# Reading the interface between a minibinder and a DUF4830 protein

Our target is a DUF4830 domain-containing protein from Bacillota.

Target sequence: MKRLKYLFYVLILFLLLNFYQNYIFYRIPYNPLAELSTDIPTKFYLNLNGPNGVTLSKSSYNLDDNTLIFDYFEKLNLMPLKEKRHRDEIYKHDTESYYSCGFRFGDLKYSFVYITEVYLDDLTVLSIRSDIPKFKNGYYKIIDSKFDYEYINSILNSSQ

Starting binder sequence: SELAEEIIKSAEEIVDGLAKFLRKIEKENIGNGEIPTEIDKIISNLYFYLRKFYKAVMKAAHQ

Folding the sequences together gives this model.
């Protein structure tokens, strides 16, 4: 009786987790950066990757600029993508070129957040990855807007 | 298809591990001039090659 009851609970838990993963998580807007408790972003970099390597590389150690740029990413309206839908998005792109970004947080923690795979022919898909403990790496689609390179570049260029 | 998904996931984990290792090296060398910028570029390239690998696997699987 107790063994059968525990088997039922384990089965029900598994079905609930599967239902959440397949039907709920990927249908609600969610920005993992907006919920992230981090120190000040002490470094930002922006690279353009292509078939022959990195063709554009910019970096900033300006705390005010980096805070503005991170605020931009924090406020993006993002929809999580399932791994299969992400692979379908990658396969659609004719260009092999994309933007890659990264933020370092704090000097002592040395934690990084990466925002990468922003394809030039779409500008609406992001891969967000991090070494911050318990951070879930994921793929996202920007809702109702696109990656705004010109805005980020204007912030980087305004520094002296 | 399940095999293709497992292969892709394993490749992602390897690249994420390499990126983490490279950031540890960067931290230990933070005063060494151009090392941080070169590590940023290497990590960017790792994810680029991972993407090429994805495309090859997906093409082979016809998905």

Every structure and binding verdict here is predicted, not measured.

## Beside the target's Y114 and Y110

Let's begin with I43L, in the binder's second helix, where isoleucine just grazes the target's Y114. In the prediction, I43L renders the binder less sticky, and it finds no reliable placement on the target. Both side chains are the same size, so shape may matter here. The starting design remains our template, the best so far, on which each mutant is built.

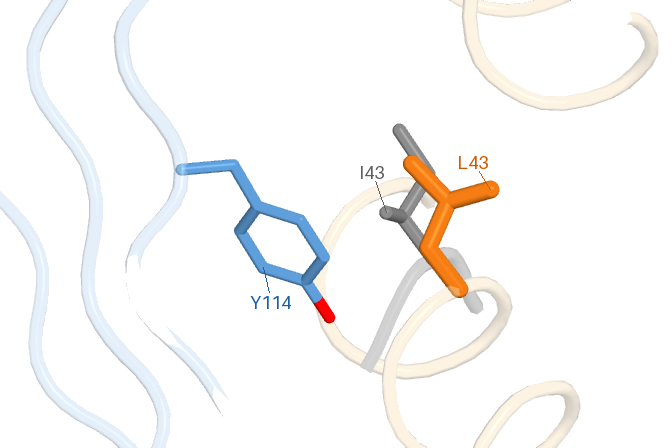
I43L beside the target's Y114, with the old side chain in gray, the new one in orange and target residues in blue. Dashes in these pictures mark polar contacts in a single prediction; a bond that most other predictions lack is treated as absent in the text.

Next comes E26K+Y47F+R51P+K55E. On the target, these positions reach K43 and Y110 from E26, Y98 and R129 from Y47, T95, E96, Y98 and Y119 from R51, and the H93 backbone from K55. The predicted outcome for engagement is a large loss, with no dependable binding arrangement. Proline could break the helix, and either charge reversal could hurt, but we cannot separate their effects.

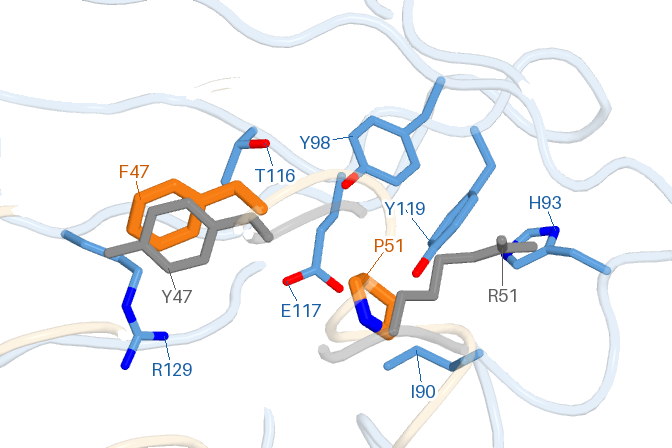
R51P and Y47F laid onto the template's pose, near the target's Y98, Y119 and R129.

Now take L18T+I30V+D40E+R51F. L18 has no lasting target contact, I30 rests on the target's Y110, D40 meets its K43 and Y45, and R51 lies against its E96, Y98 and Y119. This mutant is expected to leave the binder far less able to bind. Its position is too uncertain to read contacts from, though threonine could weaken the helix and phenylalanine cannot make arginine's hydrogen bonds.

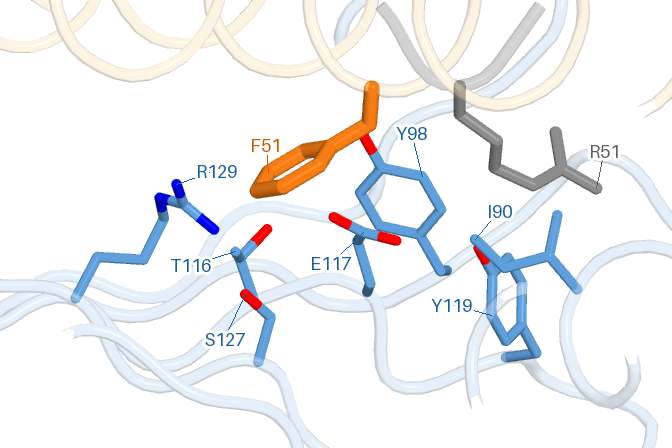
R51F laid onto the template's pose, near the target's Y98, E117 and Y119.

What about E26L alone? This glutamate forms a salt bridge with the target's K43 and both hydrogen-bonds to and leans on its Y110. Here's what the mutation does: it sharply lowers predicted affinity, leaving no convincing complex. Leucine offers neither charge nor side-chain hydrogen bonding, which suggests that this site needs more than a greasy surface.

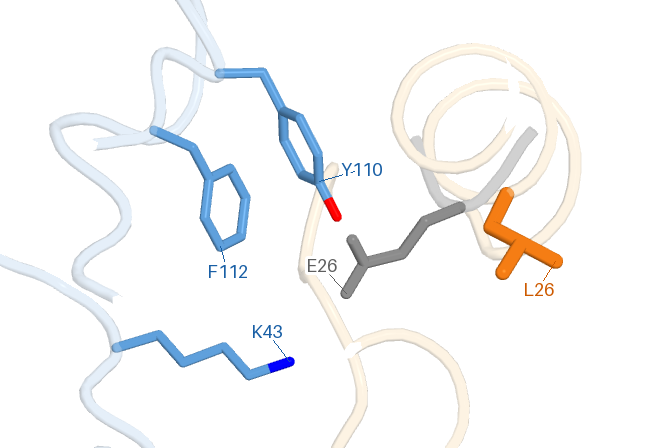
E26L laid onto the template's pose, with the target's K43, Y110 and F112.

## Along the binder's two helices

Y54K replaces a tyrosine that sits against the target's I90 and hydrogen-bonds to its Y139. The computed verdict is that this is probably a far better binder, and it becomes the template. Lysine keeps the bond to Y139 but gives up the I90 contact. The binder's K55 settles against the target's Y91, while hydrogen bonds to the target's H93, T95 and N137 disappear. Those contacts hardly explain the gain, though a positive charge may suit the target's nearby E117.

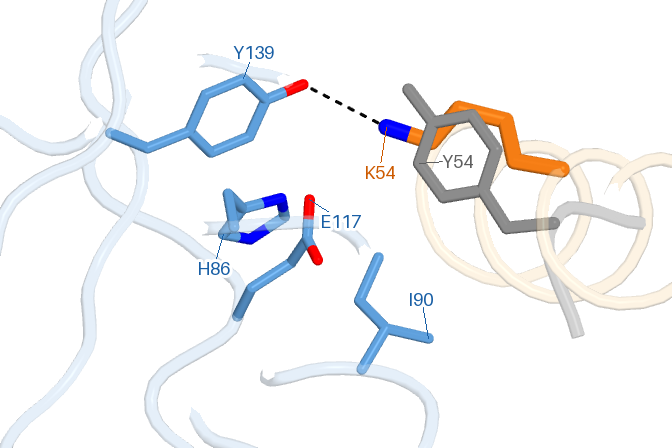
Y54K among the target's H86, I90, E117 and Y139.

With K54 in place, we try R23M+K27Y+S44Q+Y47W. R23 touches the target's Y45, Y110, F112 and Y114, and K27 its L108 and Y110. S44 hydrogen-bonds to the target's N47 and N49, and Y47 lies on its R129. As modelled, these mutations make the binder much less sticky, and no trustworthy placement emerges. Lost hydrogen bonds and extra bulk against the target's strands are both plausible causes.

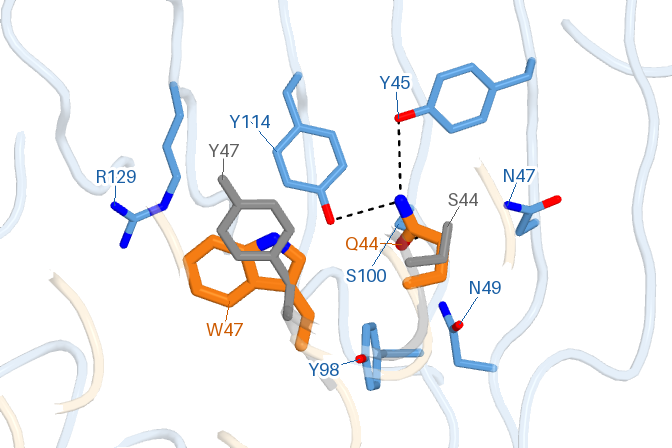
S44Q and Y47W near the target's N47, N49, Y98 and R129.

G33E puts a side chain at the start of the second helix, where glycine makes no regular target contact. For engagement of the target, the computed outcome is a loss. Glutamate finds no steady partner either, although the binder's D16 regains its hydrogen bond to the target's N137. The contacts leave this result unexplained.

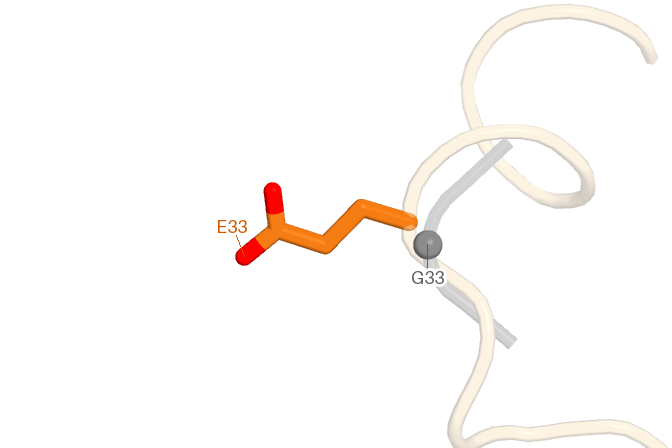
G33E, with no target residue close enough to be drawn.

A turn along the helix, P36S replaces a proline that only brushes the target's K43 and Y61. The mutant is predicted to be less able to bind. Serine hydrogen-bonds to both residues, but the binder's E26 loses a salt bridge that it makes in this template with the target's R104. Perhaps the new bonds do not repay that loss.

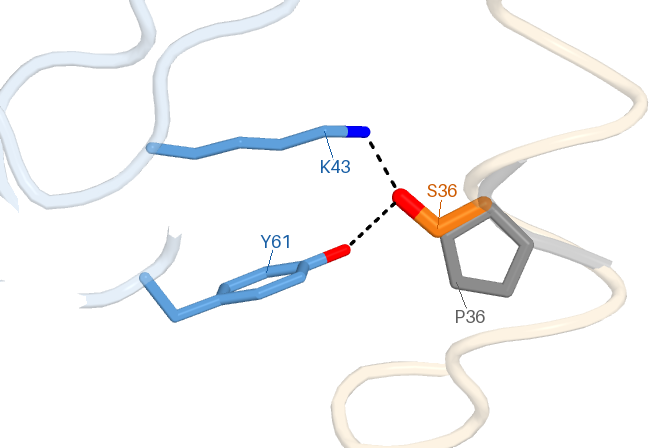
P36S beside the target's K43 and Y61.

Over in the first helix, E5D shortens a glutamate that lightly touches the target's R87. Here's the effect: modelled affinity falls steeply, and the binder has no well-defined position. The charge is unchanged, so aspartate's shorter reach or weaker taste for helices may matter in this template. Still, such a faint contact does little to explain such a large drop.

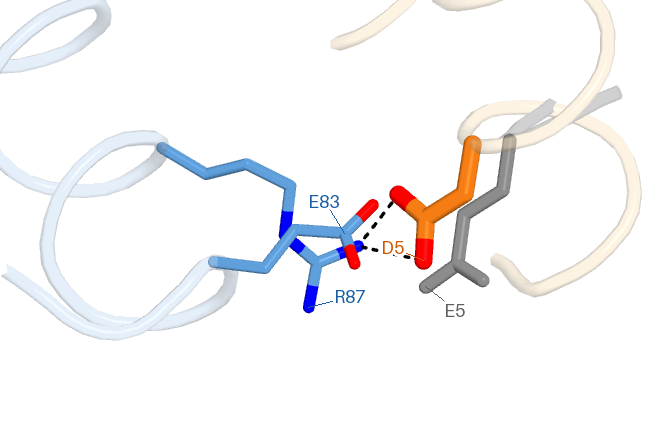
E5D near the target's E83 and R87.

Now consider E5I+E26D+K27R+R51E. E5 skims the target's R87, E26 engages its K43, R104 and Y110, K27 meets its L108 and Y110, and R51 rests on its Y119. The prediction reads as probably a far worse binder. The whole binder shifts, with I5 against the target's R87 and E51 against its Y98, E117 and Y119. D26 keeps only the bridge to R104, and R27 loses the hydrogen bond to L108. A looser hold on that target loop could be responsible, as could an acid placed beside E117.

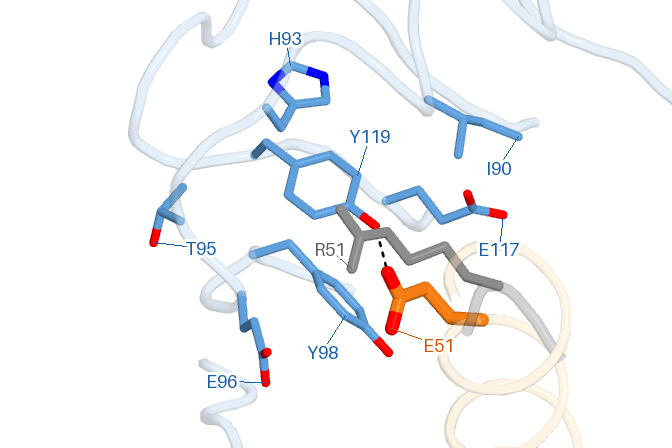
R51E near the target's E96, Y98, E117 and Y119.

Then we have E5D+G33E+P36S+R51T. E5 is only just in touch with the target's R87, as P36 is with its K43 and Y61. G33 has no steady partner, and R51 leans on the target's Y119. Together, the mutations render the binder stickier in the prediction, and all four join K54 in the template.

D5 now forms a salt bridge with R87, E33 lies against Y61, and the backbone of S36 hydrogen-bonds to K43. T51 fits against the target's Y98 and hydrogen-bonds to its E117, which also gains a salt bridge from the binder's K54. Notice that three of these mutations are each unfavorable alone. Threonine may let the helix sit in a way that makes them useful, but without R51T on its own, the credit belongs to the combination.

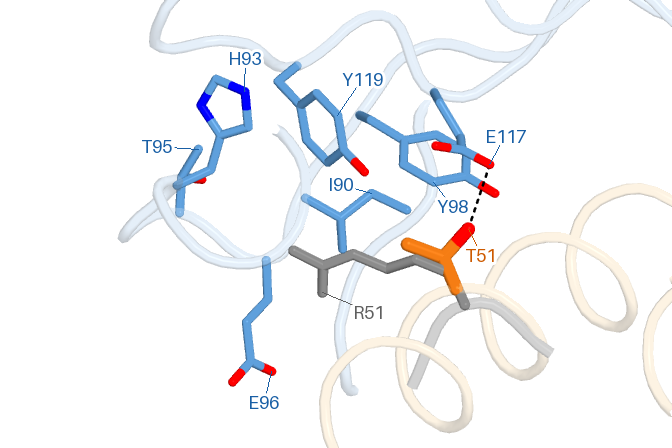
R51T near the target's E96, Y98, E117 and Y119.

## Around the target's K43, E117 and R129

D40N removes the charge from an aspartate that pairs with the target's K43 and rests on its Y45. The outcome for predicted engagement is a heavy loss. Asparagine keeps the Y45 contact, but the salt bridge goes, and the binder's Y47 slips off the target's Y114. Because the two side chains are so similar in shape, the negative charge is probably what counts.

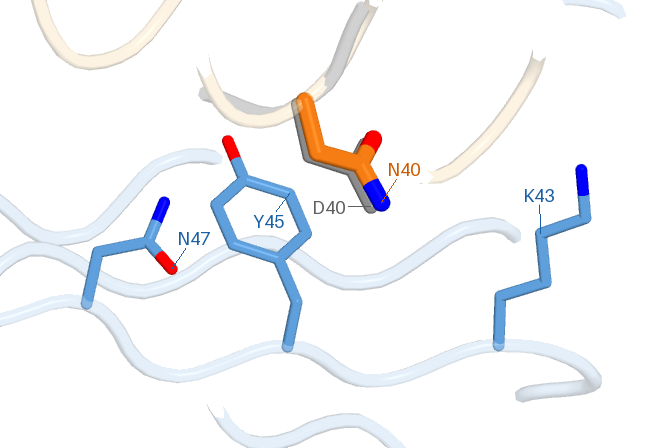
D40N with the target's K43, Y45 and N47.

In I30V+D40E+I43Q+T51M, the old residues touch, in order, the target's Y110, its K43 and Y45, its Y114, and its Y98 and E117. This mutant is expected to leave the binder less able to bind. V30, E40 and Q43 keep those partners, while M51 lies on the target's I90, Y98 and Y119 with no hydrogen bond to E117. The binder's E26 also loses its bridge to K43. The added packing seems a poor trade for these polar contacts.

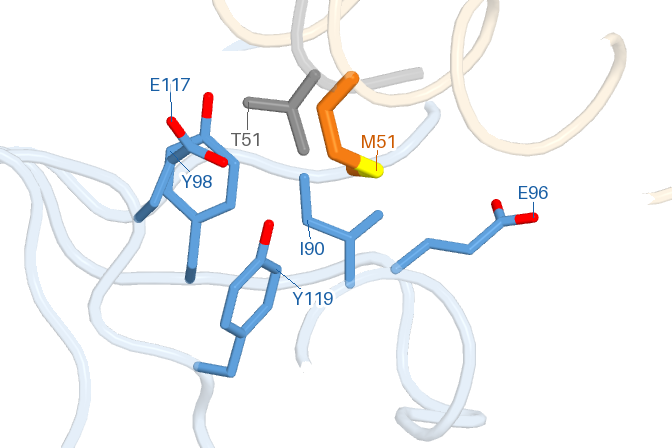
T51M among the target's I90, Y98, E117 and Y119.

D16R reverses the charge of an aspartate that forms a salt bridge with the target's R129. Here's what that does: it keeps predicted affinity about the same, and the template stays. R16 has no stable target contact, and the binder's K54 now sits near the like charge of R129. Apparently this salt bridge contributes much less than the one at position 40.

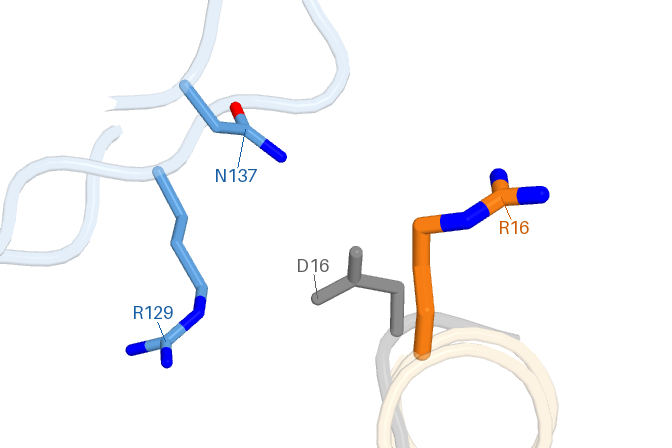
D16R near the target's R129 and N137.

We move to D16E+I30L+D40N+T51L. D16 pairs with the target's R129, I30 touches its Y110, D40 holds its K43 and Y45, and T51 meets its Y98 and E117. By computation, this is probably a much worse binder. E16 and L30 preserve their contacts, but L51 loses E117, and neither N40 nor the binder's E26 forms a bridge to K43. D40N could account for much of the drop, given its effect alone.

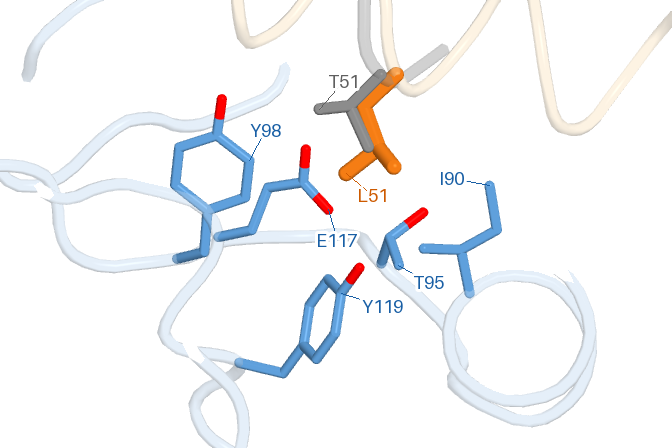
T51L among the target's I90, T95, Y98, E117 and Y119.

L18I+I30L+D40N+T51L alters those same contacts at positions 30, 40 and 51, and also changes L18, which has no consistent target partner. The modelled binder comes out far less sticky. I18 gains no partner, L30 stays on the target's Y110, and L51 spreads over its I90, T95, Y98 and Y119. Again the bridge from position 40 and the hydrogen bond from position 51 are missing, and extra nonpolar contact appears unable to compensate.

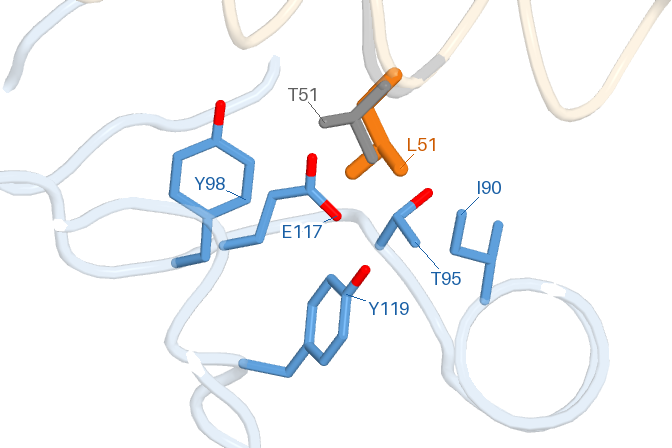
T51L in this mutant, with the target's I90, T95, Y98, E117 and Y119.

## Over the target's F112 and Y114

Take R23L+E33F+I43V+K52S. R23 lies across the target's F112 and Y114, hydrogen-bonding to the latter, close to the like charge of its K43. E33 touches the target's Y61, I43 its Y114, and K52 forms a salt bridge with its E96. The computed outcome for engagement is a large loss. F33 and V43 keep their partners, but L23 leaves Y114 to lie on the target's R104 and F112, and S52 loses E96. Those missing polar links may outweigh new salt bridges from the binder's E26 and D40 to R104, though no single mutation can be blamed.

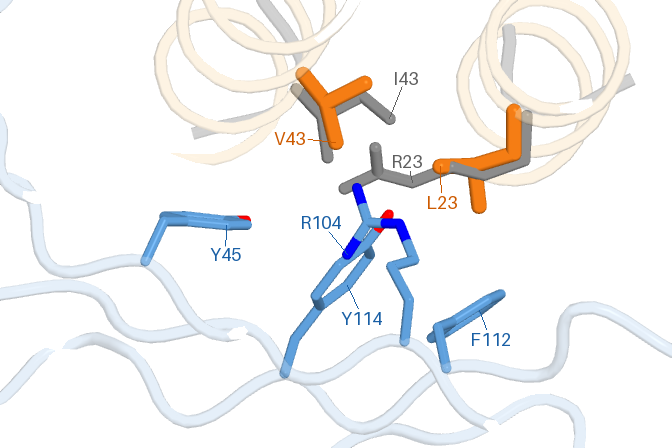
R23L and I43V with the target's Y45, R104, F112 and Y114.

Y47K replaces a tyrosine that rests on the target's Y114 and R129 and hydrogen-bonds through its backbone to the target's Y98. The mutant is predicted to be about as able to bind, so the template stands. Lysine retains the backbone bond and the Y114 contact, while bringing a like charge near R129. Its long carbon chain may stand in for part of the ring.

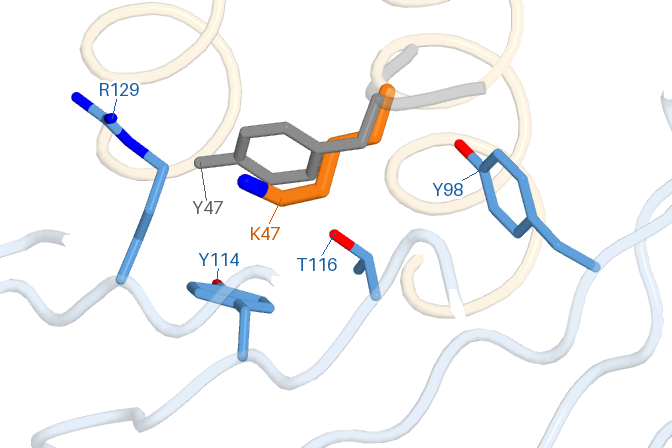
Y47K among the target's Y98, Y114, T116 and R129.

## The interface as a whole

The best design overall is E5D+G33E+P36S+R51T+Y54K. It is predicted to bind far better than the start, with a confidently modelled interface.

Its sequence: SELADEIIKSAEEIVDGLAKFLRKIEKENIGNEEISTEIDKIISNLYFYLTKFKKAVMKAAHQ

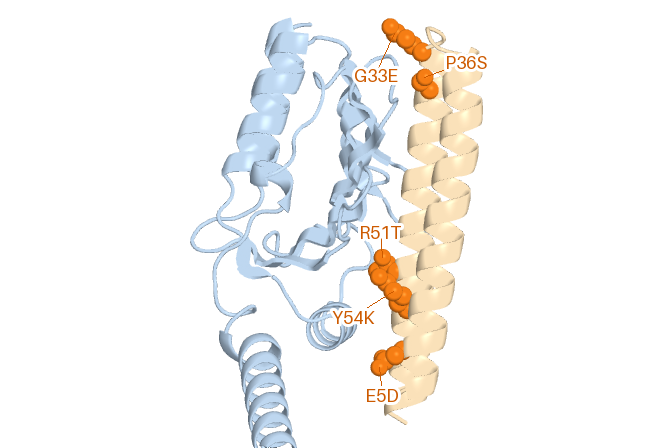
The whole final complex, with the target in pale blue, the binder in pale orange and side chains that differ from the start as orange spheres.

So what does this target want? The predictions favor acids facing its K43: aspartate at binder position 40 and glutamate at 26, which also holds the target's Y110. They strongly favor lysine over tyrosine at 54. In the best design, K54 and the small, polar T51 both engage the target's E117. D5, E33 and S36 are favored only as a group with T51.

Over the target's aromatic patch of Y110, F112 and Y114, the predictions favor isoleucine over leucine at 43. They also support keeping the binder's R23 and K27 there, S44 by the target's N47 and N49, and K52 by its E96, although that evidence comes only from combined mutations. The binder's F48 sits against the target's N49, G50, E96 and Y98 but is never varied. Positions 16 and 47 look more forgiving, since each accepts a positive side chain.

What the predictions most clearly disfavor is removing the charge at 26 or 40. Combinations carrying proline, glutamate or a large nonpolar residue at 51 also fare poorly. And because the same mutation can lose alone yet belong to a better combination, each preference is safest in the template where we see it.